# Designing a minibinder for a staphylococcal GAF domain

Target, a GAF domain-containing protein from Staphylococcus: MNQIDFSQHDYQDEIDRIRHEYEFDFAGIALPSEDHVGTKIKWRYVSGNLNERYQRIVLRHGHGVAGNVMKTGKPMVIPDTTHHEIQSSLFNFPILMSEQITALIAIPLWHNHRVKGVLLLGQRNQKPLPQIARDLSLIKGIGGLTSEDKVML

Starting binder: QSEAEFLRRILRRFLERFLEEAKGSGPEGREEVKREFRRARRKFREFFRGEPELEEIVEEFIREFESQ

In silico complex, binder last:
């Protein structure tokens, strides 16, 4: 009985709390599931979203914000997505385009030495990342992914 | 800024990148830029489907690229 089905846990209250507590314009949790082709990654929970287009996003391993974090197991921090290089590649990062994100931090959510999801925190209108968010250790535990199983960290 | 203004800015920078890459490339590089454009065209059309104002912006972008 050590296996947790993260696809059935309701993270909505936790993501709303984190968005408010850390003063982000947008928060999202992407979770993997399996289809006929293999692992797909979707934004399952969002807070502060401008529209429902996030539901159309299907990512594969290594693609988009969530696919990249799932593949590498490393945080992704983009302090300013308005730089020309990032802007010219936004179709490869549909959540940033859909939610008009101008700064972000995306972290892996670990369980039992495996990445089981991705938390994205984003700002709009060139609002900076909060100073606390630059210390990723302060963004710990979300639902049962890290806090209930501290053995994973 | 409105969503339409945000999208226009993104597409303009996307076009600028393609033109810059093509300008600095030989024939094979230019074909790769065209393939990348065709993939992007499909994705933008699908992503904004059902939103007439944004669809029109995407089509204006496509016409501008294809006139290059």
């Amino acid at each position: 009985m050590n296996q947790i089905d993260f696809s059935q846990h309701d993270y909505q209250d936790e993501i709303d709390r984190i968005r408010h507590e850390y003063e982000f314009d947008f928060a999202g949790i992407a979770l993997p599931s399996e289809d006929h082709v293999g692992t797909k990654i979707k934004w399952r929970y969002v807070s502060g979203n401008l529209n429902e287009r996030y539901q159309r996003i299907v990512l594969r391993h290594g693609h988009g914000v969530a696919g990249n974090v799932m593949k590498t197991g490393k945080p992704m921090v983009i302090p300013d997505t308005t730089h020309h290089e990032i802007q010219s590649s936004l179709f490869n990062f549909p959540i940033l385009m859909s939610e008009q994100i101008t700064a972000l931090i995306a972290i892996p959510l670990w369980h039992n030495h495996r990445v089981k999801g991705v938390l994205l925190l984003g700002q709009r209108n060139q609002k900076p990342l909060p100073q606390i968010a630059r210390d990723l250790s302060l963004i710990k535990g979300i639902g049962g992914l890290t806090s209930e199983d501290k053995v994973m960290l | 800024q409105s969503e339409a203004e945000f999208l226009r800015r993104i597409l303009r920078r996307f076009l600028e990148r393609f033109l810059e890459e093509a300008k600095g490339s030989g024939p094979e590089g230019r074909e790769e830029v065209k393939r990348e454009f065709r993939r992007a065209r499909r994705k933008f059309r699908e992503f904004f489907r059902g939103e007439p104002e944004l669809e029109e912006i995407v089509e204006e972008f496509i016409r501008e690229f294809e006139s290059q």

All structures and binding outcomes here are computed predictions, not laboratory measurements.

## Charges facing target Arg53

Q: The starting binder is the first parent sequence. Its Glu3 and Glu51 form salt bridges with target Arg53, while Glu36 has no steady contact. Are E3D, E36Y and E51Q predicted to be harmful or helpful?

A: Harmful, apparently, and no reliable pose emerges. Shortening one acid and neutralizing the other may loosen the hold on Arg53.

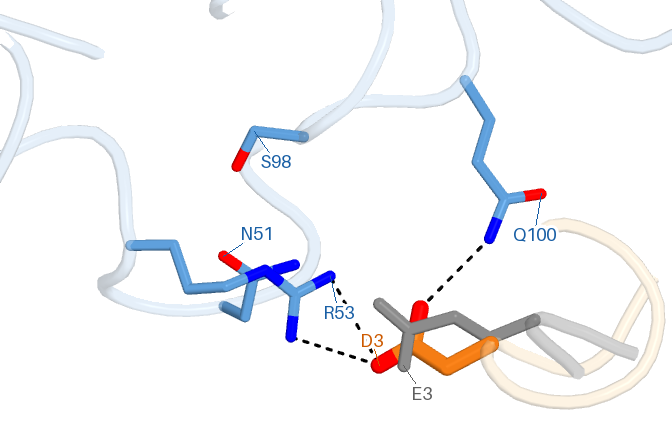
E3D near target Arg53 and Gln100, with the old side chain gray, the new orange and the target blue. In every panel, a dashed line is a polar contact in that particular model; some don't hold up in repeat predictions, and the text doesn't count them.

Q: Binder Glu3 pairs with target Arg53, Arg13 rests on target Gln87, and Glu36 is free. What happens to predicted binding with E3K, R13Q and E36P?

A: It weakens, leaving the pose uncertain. Lysine could repel Arg53, and proline could disrupt helix 2.

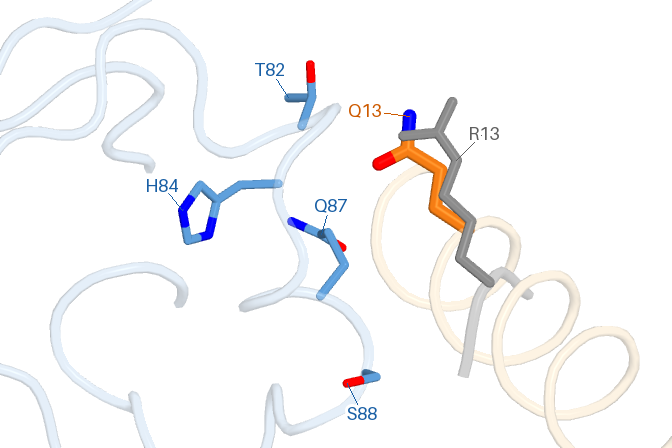
R13Q near target Gln87 and Ser88.

Q: Besides the Arg53 bridges from binder Glu3 and Glu51, Glu46 grazes target Arg56. Do E3D, E46D and E51L reduce predicted binding?

A: Yes, sharply, with no dependable pose. Leucine cannot form a salt bridge, and aspartate may fall short.

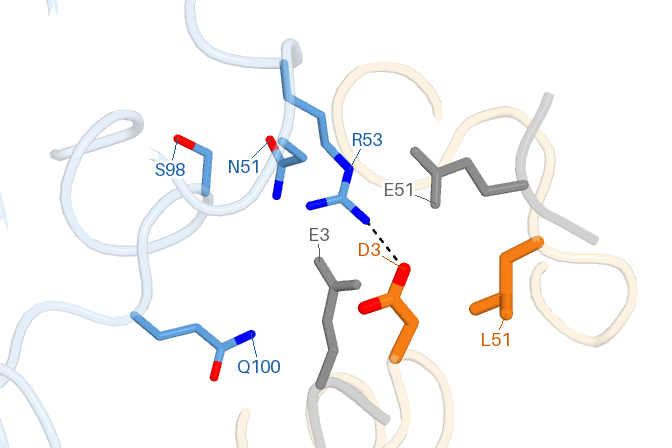
E3D and E51L near target Arg53.

Q: Binder Arg9 brushes target Gln87, Ala40 touches target Phe91, and Glu3 and Glu51 flank Arg53. Rate E3R, R9Y, A40S and E51L: predicted to help, hurt or be neutral?

A: They hurt badly, and the pose is unresolved. Arg53 loses its acidic partners and may face a like charge.

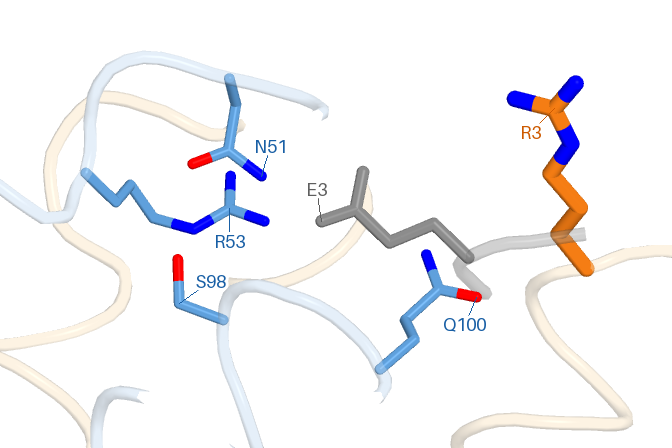
E3R laid onto the parent's pose, near target Arg53.

## Around target Phe91 and Met97

Q: Binder Phe14 lies against target Phe91, and Glu51 bridges to Arg53. Are F14Y and E51D harmful or helpful in the prediction?

A: Neither, apparently, so the parent sequence stays. Tyr14 keeps Phe91 and adds target Ser89. Asp51 hardly reaches Arg53, but binder Glu3 gains a hydrogen bond to target Asn51. The bridge from position 51 seems dispensable in this setting.

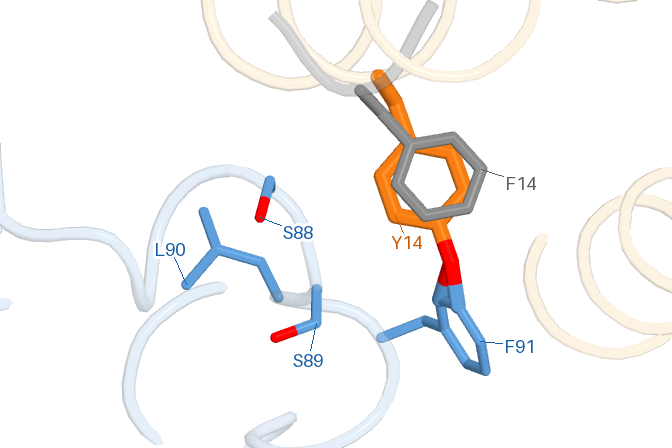
F14Y beside target Ser89 and Phe91.

Q: Binder Phe14 touches Phe91, while Phe47 sits among target Arg53, Ile57, Pro94, Met97 and Ser98. What happens to predicted binding with F14M and F47L?

A: It improves, and both edits enter the parent sequence. Met14 meets target Leu90, and binder Phe18 and Glu36 reach Phe91. Leu47 loses Met97 but keeps the other neighbors and a backbone hydrogen bond to target Arg56. Slimmer hydrophobic side chains may let the helices seat better.

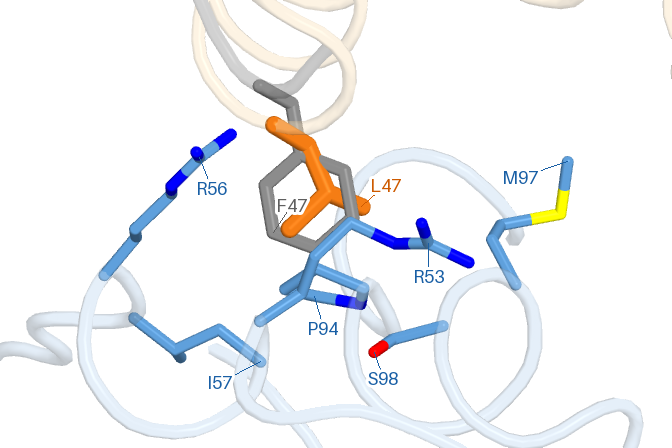
F47L among target Arg53, Ile57, Pro94 and Met97.

Q: Binder Met14 contacts target Leu90, and Leu47 occupies the pocket by target Ile57 and Pro94. Do M14F and L47H reduce predicted binding?

A: Yes, they reduce it. Phe14 returns to Phe91, and His47 trades Pro94 for Met97. Binder Lys43 gains Phe91, but Ile10 loses Met97 and Arg13 loses Gln87. Histidine may be too polar here, though undoing M14F's earlier counterpart, F14M, could also matter.

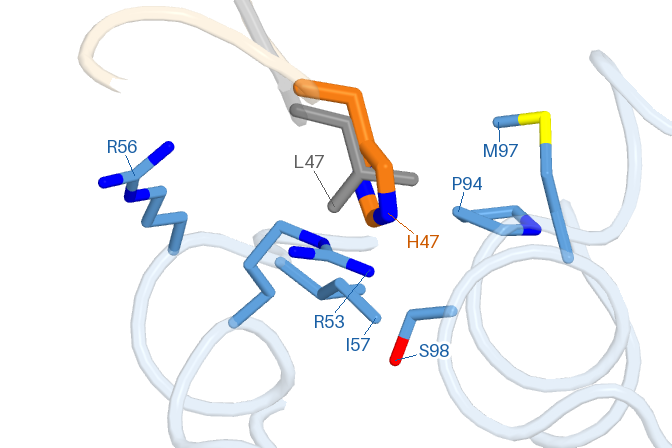
L47H near target Ile57, Pro94 and Met97.

## Helix 1 and the loop after helix 2

Q: Binder Phe6 leans on target Gln100, Arg49 bonds through the backbone to target Arg56, and Glu51 pairs with Arg53. Rate the predicted effect of F6K, R49Q and E51M: helps, hurts or neutral?

A: Hurts, greatly, with no convincing pose. Introducing a charge at position 6 while removing an acid near Arg53 may be responsible.

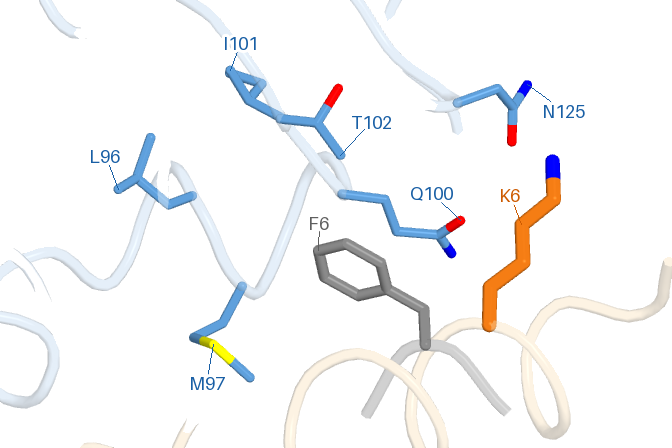
F6K near target Met97 and Gln100.

Q: Binder Phe6 touches Gln100, Ala40 touches Phe91, Phe48 touches Arg53, and Glu21 is free. Are F6H, E21S, A40W and F48D predicted to be harmful or helpful?

A: Very harmful, apparently, and the binder has no reliable placement. Tryptophan may crowd Phe91, while aspartate removes the ring that covered Arg53.

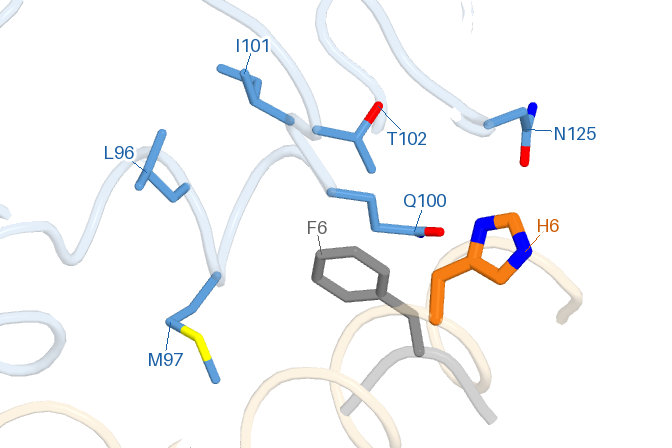
F6H laid onto the parent's pose, near target Gln100.

Q: Binder Phe6 meets Gln100, Ile10 meets Leu90 and Met97, and Lys43 skims target Phe91 and Asn92. What happens to predicted binding with F6V, I10V and K43M?

A: It improves, and all three are carried forward. Val6 has no steady contact, and Val10 retains only Leu90. Met43 settles against Phe91 and Pro94, and binder Glu46 against Arg56. Uncharged methionine plausibly suits this nonpolar patch, although its contribution is not isolated.

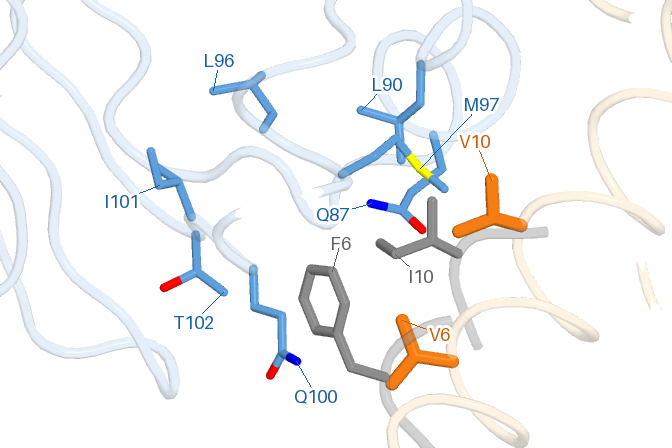
I10V and F6V near target Leu90, Met97 and Gln100.

## Helix 2 and its neighbors

Q: Binder Arg13 grazes target Gln87 and Ser88, Glu36 touches Phe91, Phe44 covers Phe91 and Met97, and Leu47 sits by Ile57. Do R13K, E36K, F44L and L47D reduce predicted binding?

A: Yes, severely, and no trustworthy pose remains. Burying aspartate in a largely nonpolar pocket is a likely cost, as is losing the ring at 44.

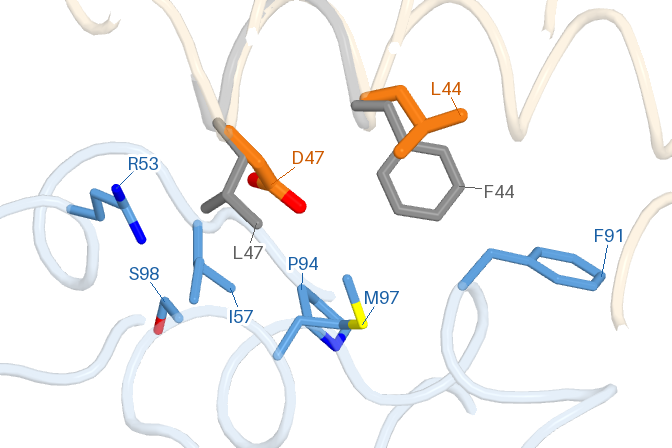
L47D and F44L laid onto the parent's pose, near target Ile57, Phe91 and Met97.

Q: Binder Phe48 lies on Arg53 and Met97. Arg49 makes its backbone bond to Arg56, whose charge it shares. Rate the predicted effect of F48N and R49D: helps, hurts or neutral?

A: Hurts, by a lot. Asn48 hydrogen-bonds to Arg53 and Asp49 keeps the backbone bond, but binder Glu51 loses its salt bridge, and Glu36 and Glu46 lose their contacts. Relieving charge repulsion seemingly cannot offset the lost aromatic packing.

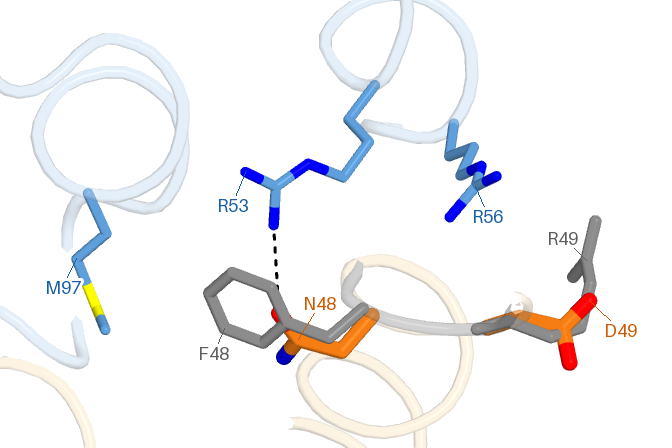
F48N and R49D near target Arg53, Arg56 and Met97.

Q: Binder Arg13 brushes Gln87 and Ser88, Phe44 contacts Phe91 and Met97, and Phe48 contacts Arg53 and Met97. Are R13H, F44Y and F48Y predicted to be harmful or helpful?

A: Helpful, apparently, and they join the parent sequence. His13 rests on Ser88, Tyr48 stays on Arg53, and Tyr44 both touches Phe91 and hydrogen-bonds to its backbone. Binder Val10 and Arg17 gain Phe91 as Glu36, Ala40 and Met43 lose it. Tyrosine may work by keeping the ring while adding a polar anchor.

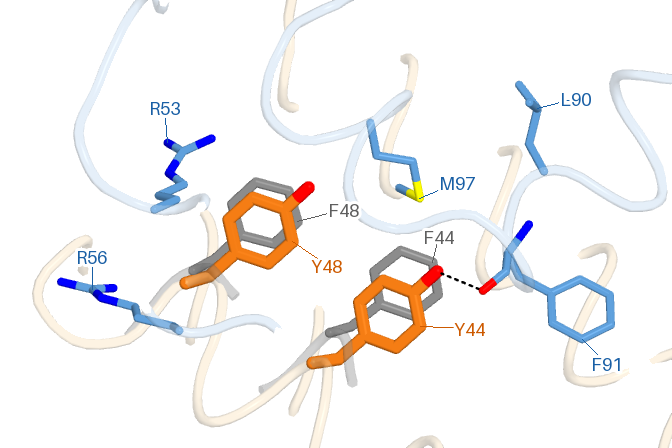
F48Y and F44Y near target Arg53, Phe91 and Met97.

Q: Binder Met14 and Tyr44 now hold Phe91, and Tyr48 lies on Arg53. What happens to predicted binding with M14N, Y44D and Y48N?

A: It gets much weaker, with no credible pose. Small polar side chains probably cannot cover these surfaces.

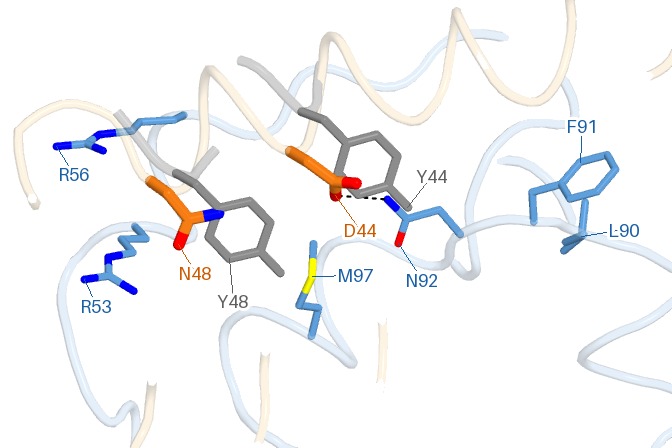
Y44D and Y48N near target Arg53 and Phe91.

Q: Binder Leu15, Glu31, Ala40 and Arg45 currently have no steady target contact. Do L15V, E31R, A40I and R45A reduce predicted binding?

A: No, they increase it, and all four are kept. Only Ile40 reaches the target, perhaps filling a gap beside Phe91. Binder His13 also gains Gln87, and Arg17 hydrogen-bonds to the Ser88 backbone, while Glu46 packs less against Arg56. The other edits could contribute indirectly.

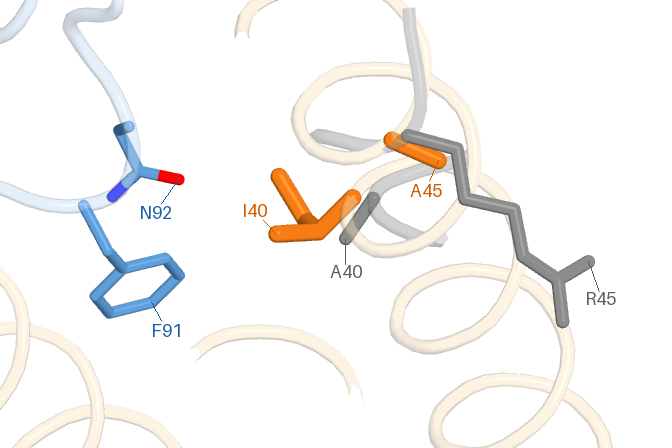
A40I and R45A, with target Phe91 and Asn92.

## The interface rim and outer surface

Q: Binder Val6 skims Met97, Arg39 touches target His63, Tyr44 bonds to the Phe91 backbone, and Glu46 makes a backbone bond to Arg56. Rate the predicted effect of V6A, R39L, Y44F and E46Q: helps, hurts or neutral?

A: Hurts. Phe44 still packs but cannot make the hydrogen bond, Ala6 and Leu39 lose touch, and Gln46 only grazes Arg56. Binder Arg9 also loses its bond to Gln87, and Leu47 leaves Pro94. These losses probably add up.

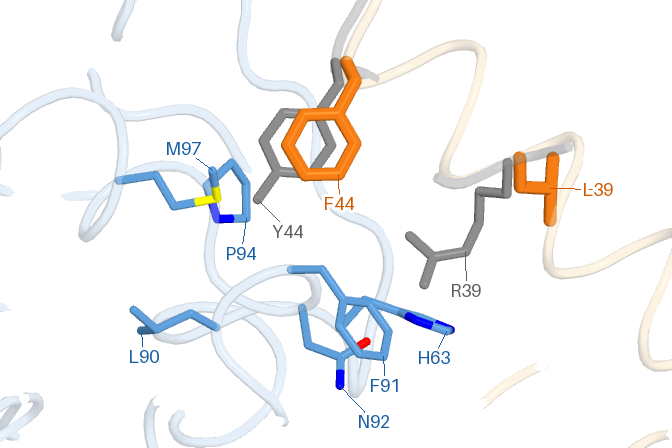
Y44F and R39L near target Phe91 and His63.

Q: Binder Arg17 hydrogen-bonds to the Ser88 backbone, while Lys34 and Glu56 have no steady contact. Are R17H, K34R and E56A predicted to be harmful or helpful?

A: Neither, apparently, and they are not kept. His17 rests on Phe91, possibly offsetting the lost bond. The other positions stay clear of the target.

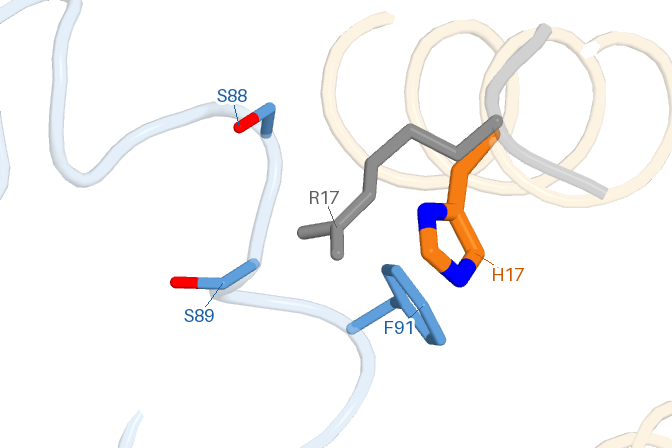
R17H near target Ser88 and Phe91.

Q: Neither binder Ala4 nor Glu28 steadily touches the target. What happens to predicted binding with A4P and E28A?

A: Nothing really, so the parent sequence stands. Both positions remain out of contact, and proline may be tolerated so near the start of helix 1.

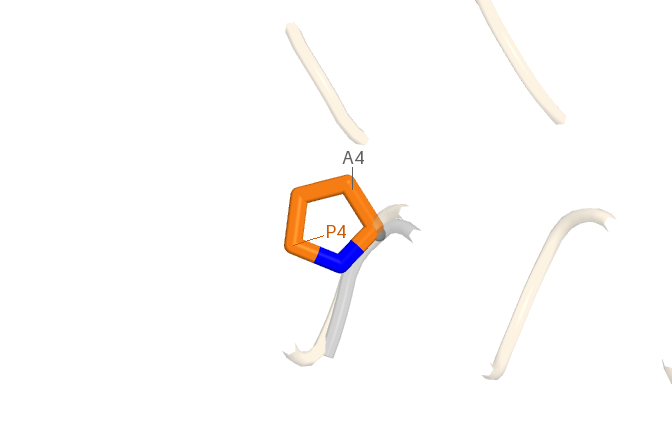
A4P, with no target residue close enough to draw.

## What this target wants

The best design comes from the trial combining L15V, E31R, A40I and R45A. It has a confidently modelled interface and is predicted to bind far better than the start.

Final binder: QSEAEVLRRVLRHMVERFLEEAKGSGPEGRREVKREFRRIRRMYAELYRGEPELEEIVEEFIREFESQ

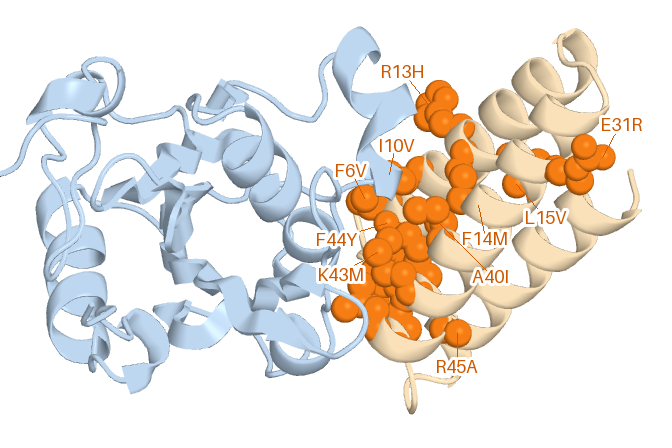
The final complex, with the target pale blue, the binder pale orange and changed side chains as orange spheres.

The predictions favor hydrophobic cover for target Leu90, Phe91, Pro94 and Met97, supplied by binder Leu7, Val10, Met14, Phe18, Ile40 and Met43. They favor tyrosine at 44 to pack and hydrogen-bond at Phe91, leucine at 47 beside Ile57, and an aromatic ring at 48 against Arg53.

Around that core, binder Glu3 and Glu51 pair with Arg53, although aspartate at 51 is tolerated alongside F14Y. Binder Arg9, His13 and Arg17 engage target Gln87 and Ser88, Arg39 meets His63, and positions 46, 47 and 49 make backbone bonds to Arg56.

The predictions disfavor small polar or acidic residues at 44, 47 and 48, positive charge at 3, and uncharged replacements at 51. Because every trial combines edits, these preferences are inferences from groups of changes.